# Designing a minibinder against a DUF1653 domain-containing protein

The target is a DUF1653 domain-containing protein from Eubacteriales.

Target sequence: MGETGGAGTENIELAGRKVLIVREIKAGEYYRHFKGGLYHVTGIAKDADTERLVVVYQALYGDEELWVRDYEEFAGEVDRKKYPDVEQRYRFEKVEEPKETNPLLLRFLDAESYEEKLELLQSWEACADDTLLESIAVSLDIVLGHGTVKEKYRQVLNCLKTMEHFETNRFR

Starting design, a 78-residue minibinder: GEEEERRRFNLMFEAAKKLFGKEVNEKEFEKAFEKYAEKYRKSKKGRLPRLVMLFPLPKSGNTLLIALNGDRVRARVI

The predicted pose of the binder on its target:
């Protein structure tokens, strides 16, 4: 088995001999495909007919489709004849878990009126942090000054109250 | 209408491309945009005059927040 470092193996030399290092793919891990897409491995399974291992993985982009691929193909190297300029050695390379988007921000963005957005922000006075407030400000096209979290909260809150007021009076 | 939606797409896509270059694939950006454009169409344009979308950056796995107000585009990696 020393002829290639493809399907999840790596050839190295120790004391003048080639040694295979087996690359392990595990459920829960995140991988970047060499064409740039990000994937989450949801499982390692066995094909019922062939008993070969397969990797079950989900795209974290687009339609977020669930895919199945033979384990050795998933773990294999980029075909250098077809893709000579790709820096990535493996077809899929492990990456750190992507940061989750703050669920409070998602609720705020999903709200369909300034009144609903205002109610949400008012309920968050004790727990809003700098990152959340800056993201909310961008979504409302507010430029925040330097300041403490409490000062930023008040600035965003005041702007949002004004937006809600104009929305209400505009329709009355 | 369709002309206004295309204008909004172009503004937001060009801003994302300026920030992240080739990482921002047009087909993938269009798919993400359509999700938020559908929500905007259902909610009536007059209630929320700003279009806000999220786009997952494939290389980092982080999310790009993009907000459009009139012709002004603001963006933030979140």

The structures and the effects described here were all computed, by predicting each complex and judging its binding interface; none was measured in a laboratory.

## Step 1: K59R with R74Y

Two binder changes were made to the starting design: K to R at position 59, in a loop, and R to Y at position 74, on the third strand. Together they were expected to hurt affinity severely, so the starting design was kept. K59 had made only slight contact with the target's R32. R74 had done much more, packing against V138, forming a salt bridge with D141 and hydrogen-bonding to the backbone of I142. The variant had no reliable predicted placement, so its new contacts cannot be read. Tyrosine has no positive charge to offer D141, which may have contributed, but the pair of changes leaves the blame unassigned.

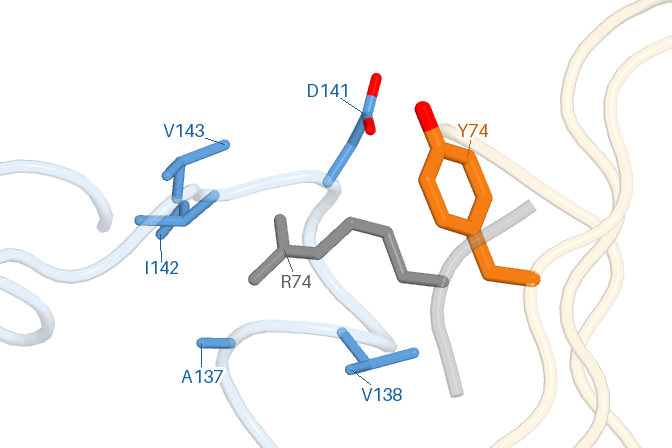
R74Y in the binder, with the old side chain in gray, the new one in orange and target residues A137, V138, D141, I142 and V143 in blue. The close-ups each come from a single predicted structure, whose polar contacts are dashed; the discussion ignores those that don't recur across predictions.

## Step 2: R74I

Here R to I at position 74 was tried alone on the starting design. It was a far poorer predicted binder, and the starting design stayed in place. The arginine's contacts with V138, D141 and the backbone of I142 were again at stake, and again the model gave no dependable pose for the variant. Isoleucine could still have offered a nonpolar surface to V138, but it cannot form a salt bridge or a side-chain hydrogen bond. That loss probably explains much of the fall.

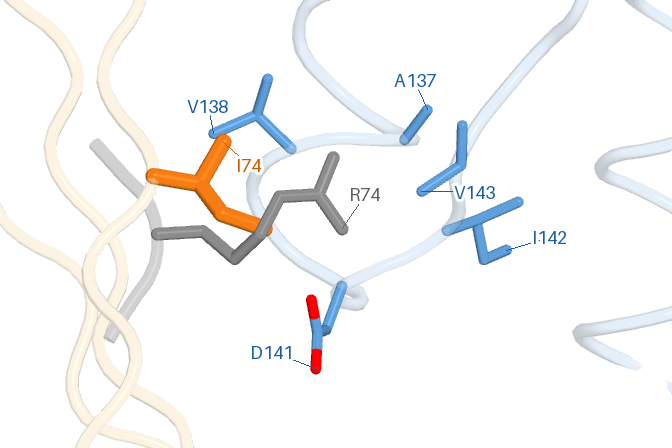
R74I in the binder, shown with target residues A137, V138, D141, I142 and V143.

## Step 3: L65E

Position 65 lies on the binder's second strand, where L was changed to E. Predicted affinity fell sharply, and the starting design remained the best so far. L65 had packed against S135 and V138 on a target helix. No trustworthy pose emerged for the glutamate variant, so its contacts are unknown. A likely reason for the drop is that a charged side chain is a poor substitute for a nonpolar one beside V138.

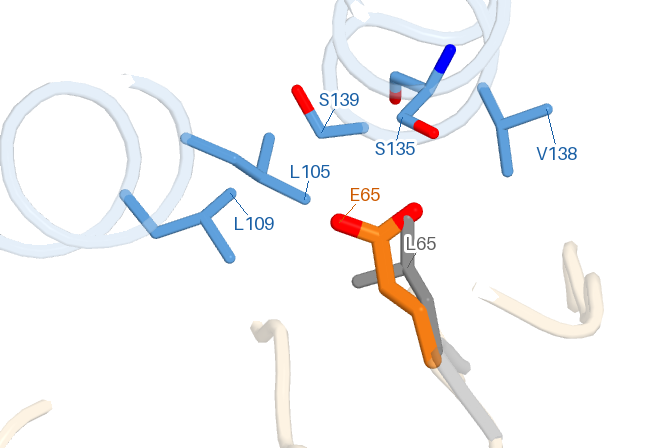
L65E laid onto the earlier design's pose, with target residues L105, L109, S135, V138 and S139.

## Step 4: E28H with A67F

This step combined E to H at position 28, on the second helix, with A to F at position 67, on the second strand. The pair was expected to reduce affinity greatly, and neither change was carried forward. E28 had only grazed the target's Y61, whereas A67 had packed against V138 and S139. The variant could not be placed with confidence. Phenylalanine is much larger than alanine and may have been too bulky for that spot, though the histidine change was never separated from it.

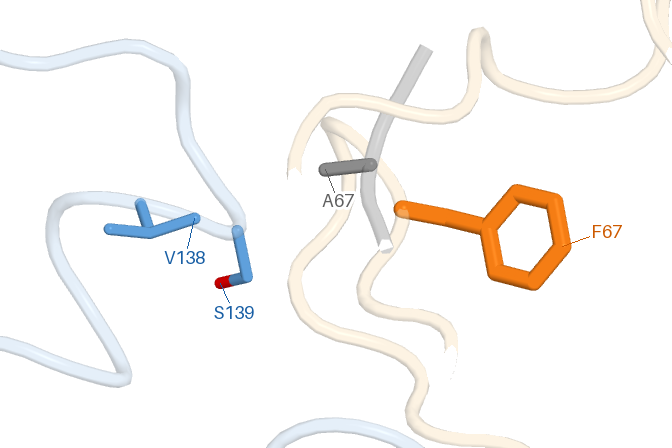
A67F laid onto the earlier design's pose, with target residues V138 and S139.

## Step 5: L65K

Position 65 was changed again in the starting design, this time from L to K. The result was a much poorer predicted binder, and the leucine was retained. Its packing against S135 and V138 was the known contact at risk; the lysine variant had no clear pose from which to read a replacement. Lysine carries the opposite charge to glutamate, yet both fared badly, which suggests that charge of either sign is unwelcome here.

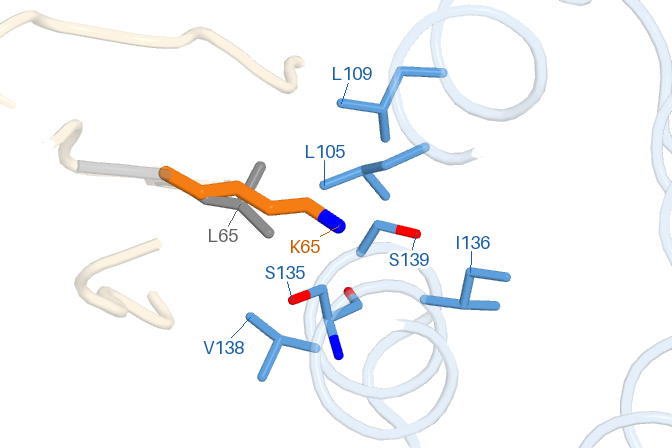
L65K laid onto the earlier design's pose, with target residues L105, L109, S135, I136, V138 and S139.

## Step 6: L54F

On the binder's first strand, L was changed to F at position 54. This was expected to hurt affinity, by a plain margin but not a drastic one, so the starting design was still the one to beat. L54 had packed against L109 alone. The larger F54 reached T101, L105, L106 and L109, and R74 gained packing against D141. Meanwhile, R76 lost its hydrogen bond to S135. That loss may have offset the broader nonpolar contact, but the contacts do not settle the matter.

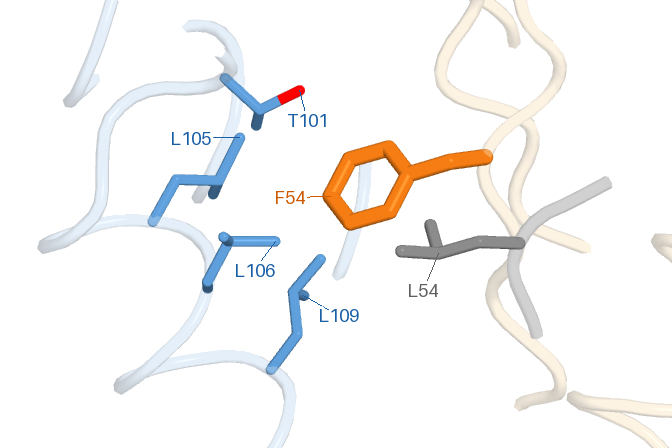
L54F in the binder, with target residues T101, L105, L106 and L109.

## Step 7: L65N

The next change at position 65 was L to N, which is polar but uncharged. Predicted affinity dropped steeply once more, and the starting design was kept. The original leucine's contacts were with S135 and V138, and the asparagine variant did not yield a pose firm enough to show what replaced them. Since this side chain has no charge, polarity alone may be enough to spoil the position.

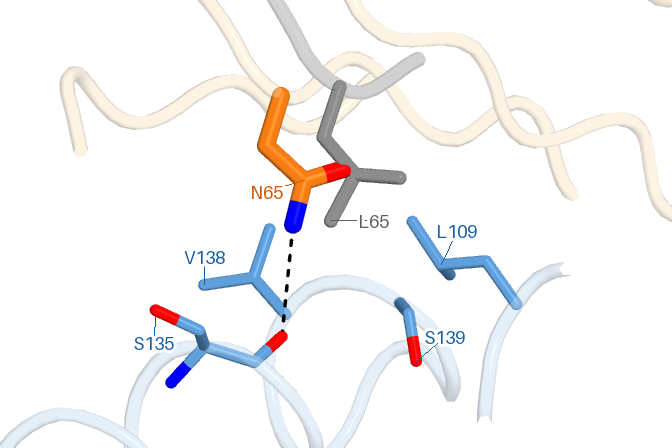
L65N in the binder, with target residues L109, S135, V138 and S139.

## Step 8: L65R

L to R at position 65 placed a long, positively charged side chain on the same strand. It was expected to be far worse for binding, leaving the starting design unchanged. As before, packing against S135 and V138 was at risk, and the predicted placement of the variant was too uncertain to interpret. Arginine's length did not rescue it, consistent with a need for a nonpolar side chain beside V138.

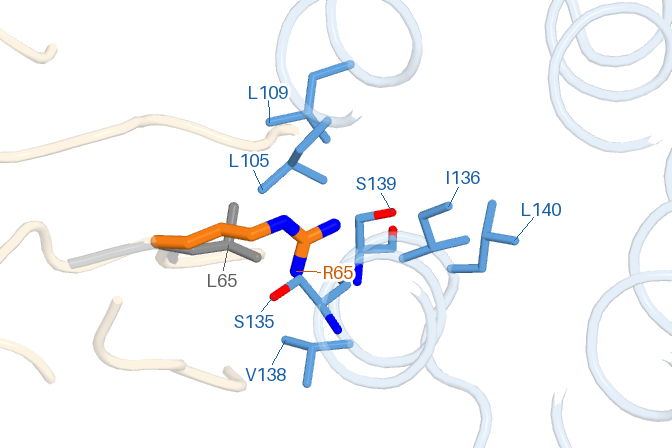
L65R laid onto the earlier design's pose, with target residues L105, L109, S135, I136, V138, S139 and L140.

## Step 9: P49S with L54E

Two changes were made together: P to S at position 49, in a loop, and L to E at position 54, on the first strand. The double variant was a far poorer predicted binder, so both original residues stayed. P49 had packed against the target's Y114, and L54 against L109. Neither new contact could be read, for want of a confident pose. Glutamate's charge is a poor match for L109 and may have been costly, but the serine change could also have contributed.

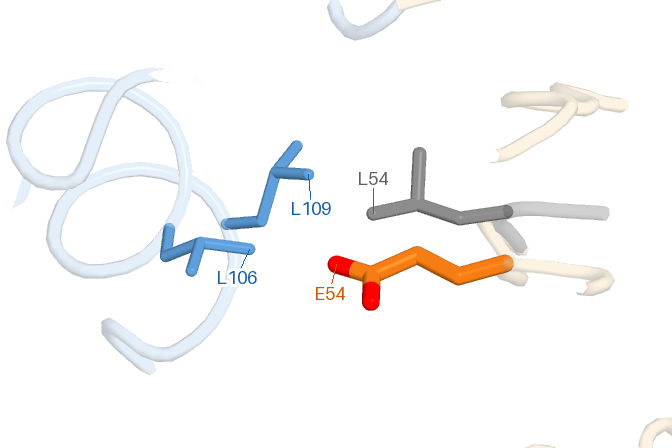
L54E in the binder, with target residues L106 and L109.

## Step 10: K31N with L54Y

K to N at position 31, on the second helix, was paired with L to Y at position 54. Predicted affinity was essentially unchanged, and the starting design was retained. Position 31 had no steady target contact before or after. Y54 extended the old packing on L109 to L106 and D110, and added a hydrogen bond to D110. Elsewhere, L65 gained contact with L109, and R74 with D141. Tyrosine's ring and hydroxyl suit this mixed surface on paper, yet the added contacts brought no clear predicted gain.

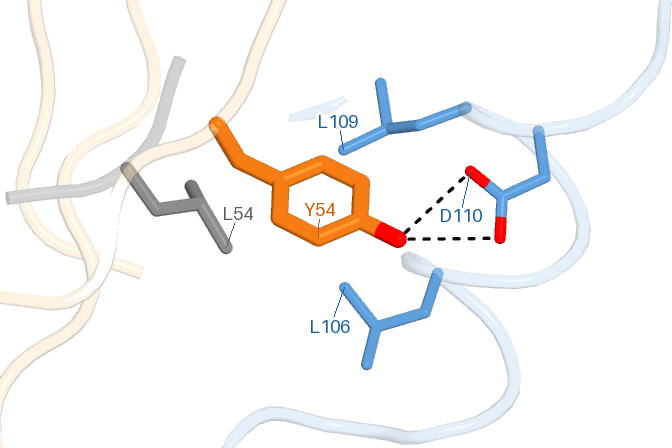
L54Y in the binder, with target residues L106, L109 and D110.

## Step 11: P58K with A75L

P to K at position 58, in a loop, was combined with A to L at position 75, on the third strand. The pair was a better predicted binder and became the best design so far. P58 had lightly touched R32, G36 and L38; K58 packed against R32. Position 75 made only marginal contact with V138 both before and after. Nearby, G61 gained a backbone-to-backbone hydrogen bond with the target's K99, and N62 gained a hydrogen bond to K99. These new bonds may have helped, but the step does not show which change deserves the credit.

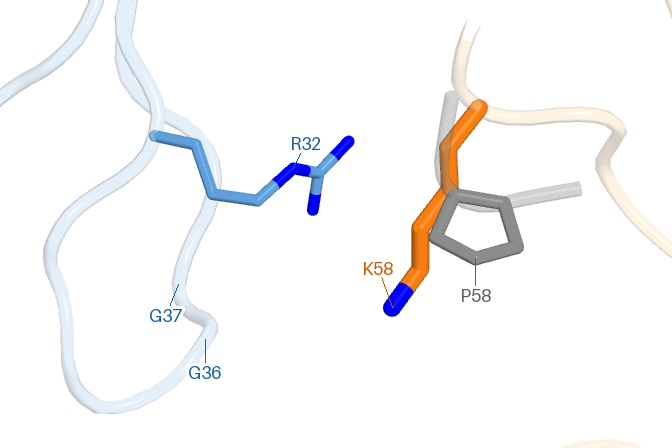
P58K in the binder, with target residues R32, G36 and G37.

## Step 12: R50L

With K58 and L75 in place, R was changed to L at position 50, in a loop. Predicted affinity rose, and this variant became the new best design so far. R50 had hydrogen-bonded to Y114 and to the backbone of L140, while also packing against L140. L50 gave up both hydrogen bonds but packed against L140 and D141. The likely lesson is that a nonpolar side chain beside L140 can be worth more than the polar contacts it replaces.

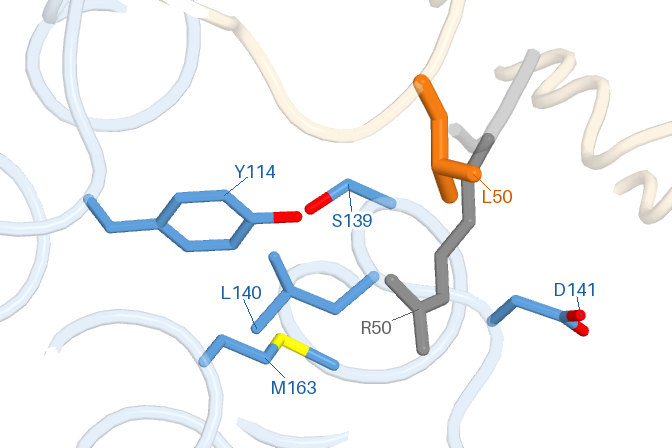
R50L in the binder, with target residues Y114, S139, L140, D141 and M163.

## Step 13: R74F

Position 74 was revisited in the improved design, with R changed to F. The variant was expected to bind far less well, and the best design so far kept its arginine. That residue still packed against V138, paired with D141 and hydrogen-bonded to the backbone of I142. The phenylalanine variant had no dependable pose. An aromatic ring can pack against a nonpolar neighbor, but it cannot replace arginine's charge near D141, a probable reason for the loss.

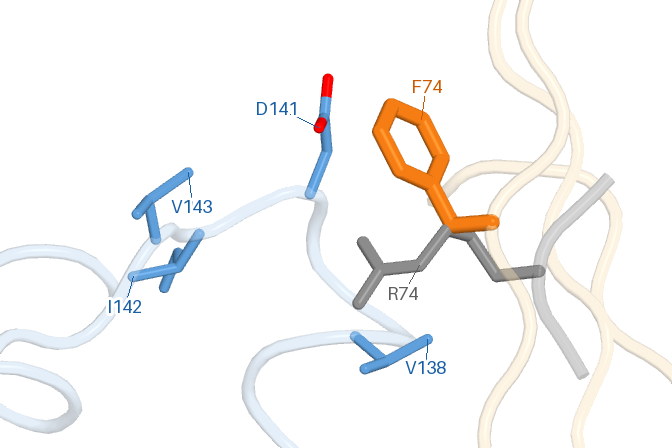
R74F in the binder, with target residues V138, D141, I142 and V143.

## Step 14: R74Q

R to Q at position 74 kept a polar side chain but removed the positive charge. It was a poorer predicted binder, clearly though not drastically, and was not carried forward. Q74 kept a hydrogen bond to D141 but lost the salt bridge, the packing against V138 and the hydrogen bond to the backbone of I142. K39 also lost its packing and backbone hydrogen bond at D110. Glutamine seems to do only part of arginine's work.

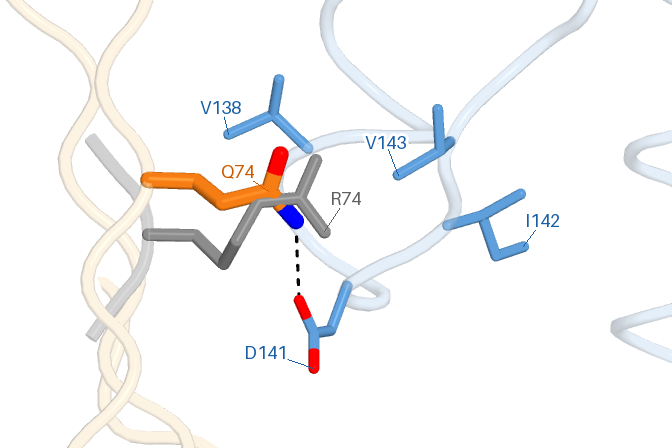
R74Q in the binder, with target residues V138, D141, I142 and V143.

## Step 15: L75E

Finally, L was changed to E at position 75 of the best design so far. This was expected to enhance affinity, and the variant took over as the best design. Both side chains made only marginal contact with V138, and the backbone of K58 lost its hydrogen bond to R32. The contacts therefore do not explain the gain. At most, they suggest that little nonpolar packing was sacrificed in swapping leucine for a charged residue.

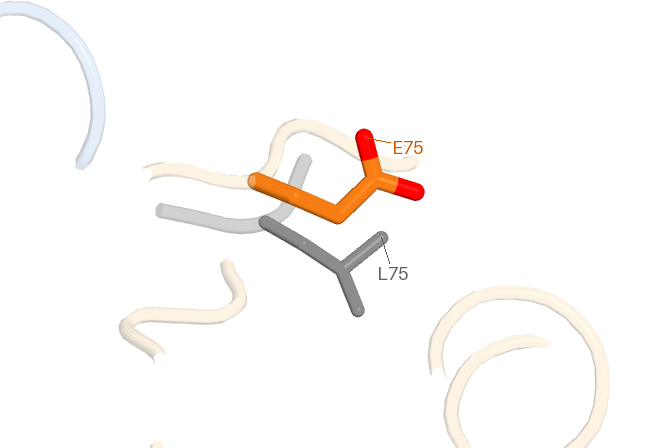
L75E in the binder, with no target residue close enough to be drawn.

## The final design

The best design overall carried L50, K58 and E75, and its predicted affinity was far above that of the starting design.

Final design: GEEEERRRFNLMFEAAKKLFGKEVNEKEFEKAFEKYAEKYRKSKKGRLPLLVMLFPLKKSGNTLLIALNGDRVRERVI

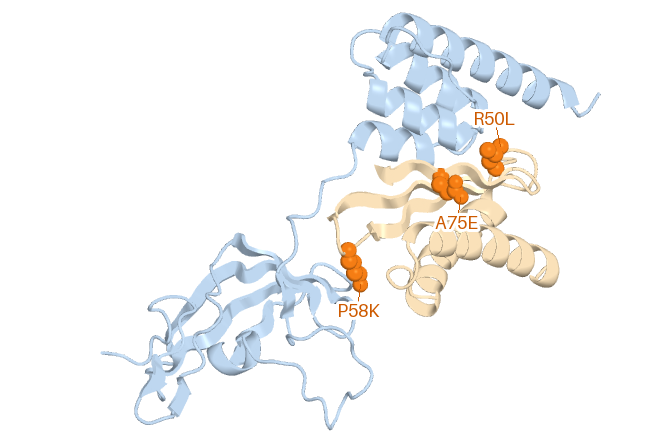
The whole final complex, with the target in pale blue, the binder in pale orange and the side chains that differ from the start as orange spheres.

## What this target wants from a binder

The predictions favor a binder that combines nonpolar contacts along the target's helices with a positive charge near D141. Position 74 is the clearest case for charge: arginine outperformed glutamine plainly, and isoleucine and phenylalanine by much more. Tyrosine also failed there, though alongside another change. R72 forms a second salt bridge with D141 in the final model, but it was never tested.

Position 65 calls for leucine over the polar or charged residues tried, all of which fared far worse beside S135 and V138. Other nonpolar residues remain untested. At position 54, leucine against L109 is a sound choice: phenylalanine was worse, tyrosine about equal in a paired change, and glutamate far worse in another pair. Extra contact there did not guarantee a better prediction. Leucine is also favored over arginine at position 50, beside L140.

Position 67 may need a small side chain, although phenylalanine was tested only with a second change. Lysine at position 58 is promising but shares its credit with the change at position 75. There, glutamate was favored over leucine, for reasons the contacts leave open. Above all, the predictions advise against putting polar groups at position 65 or giving up the arginine at position 74.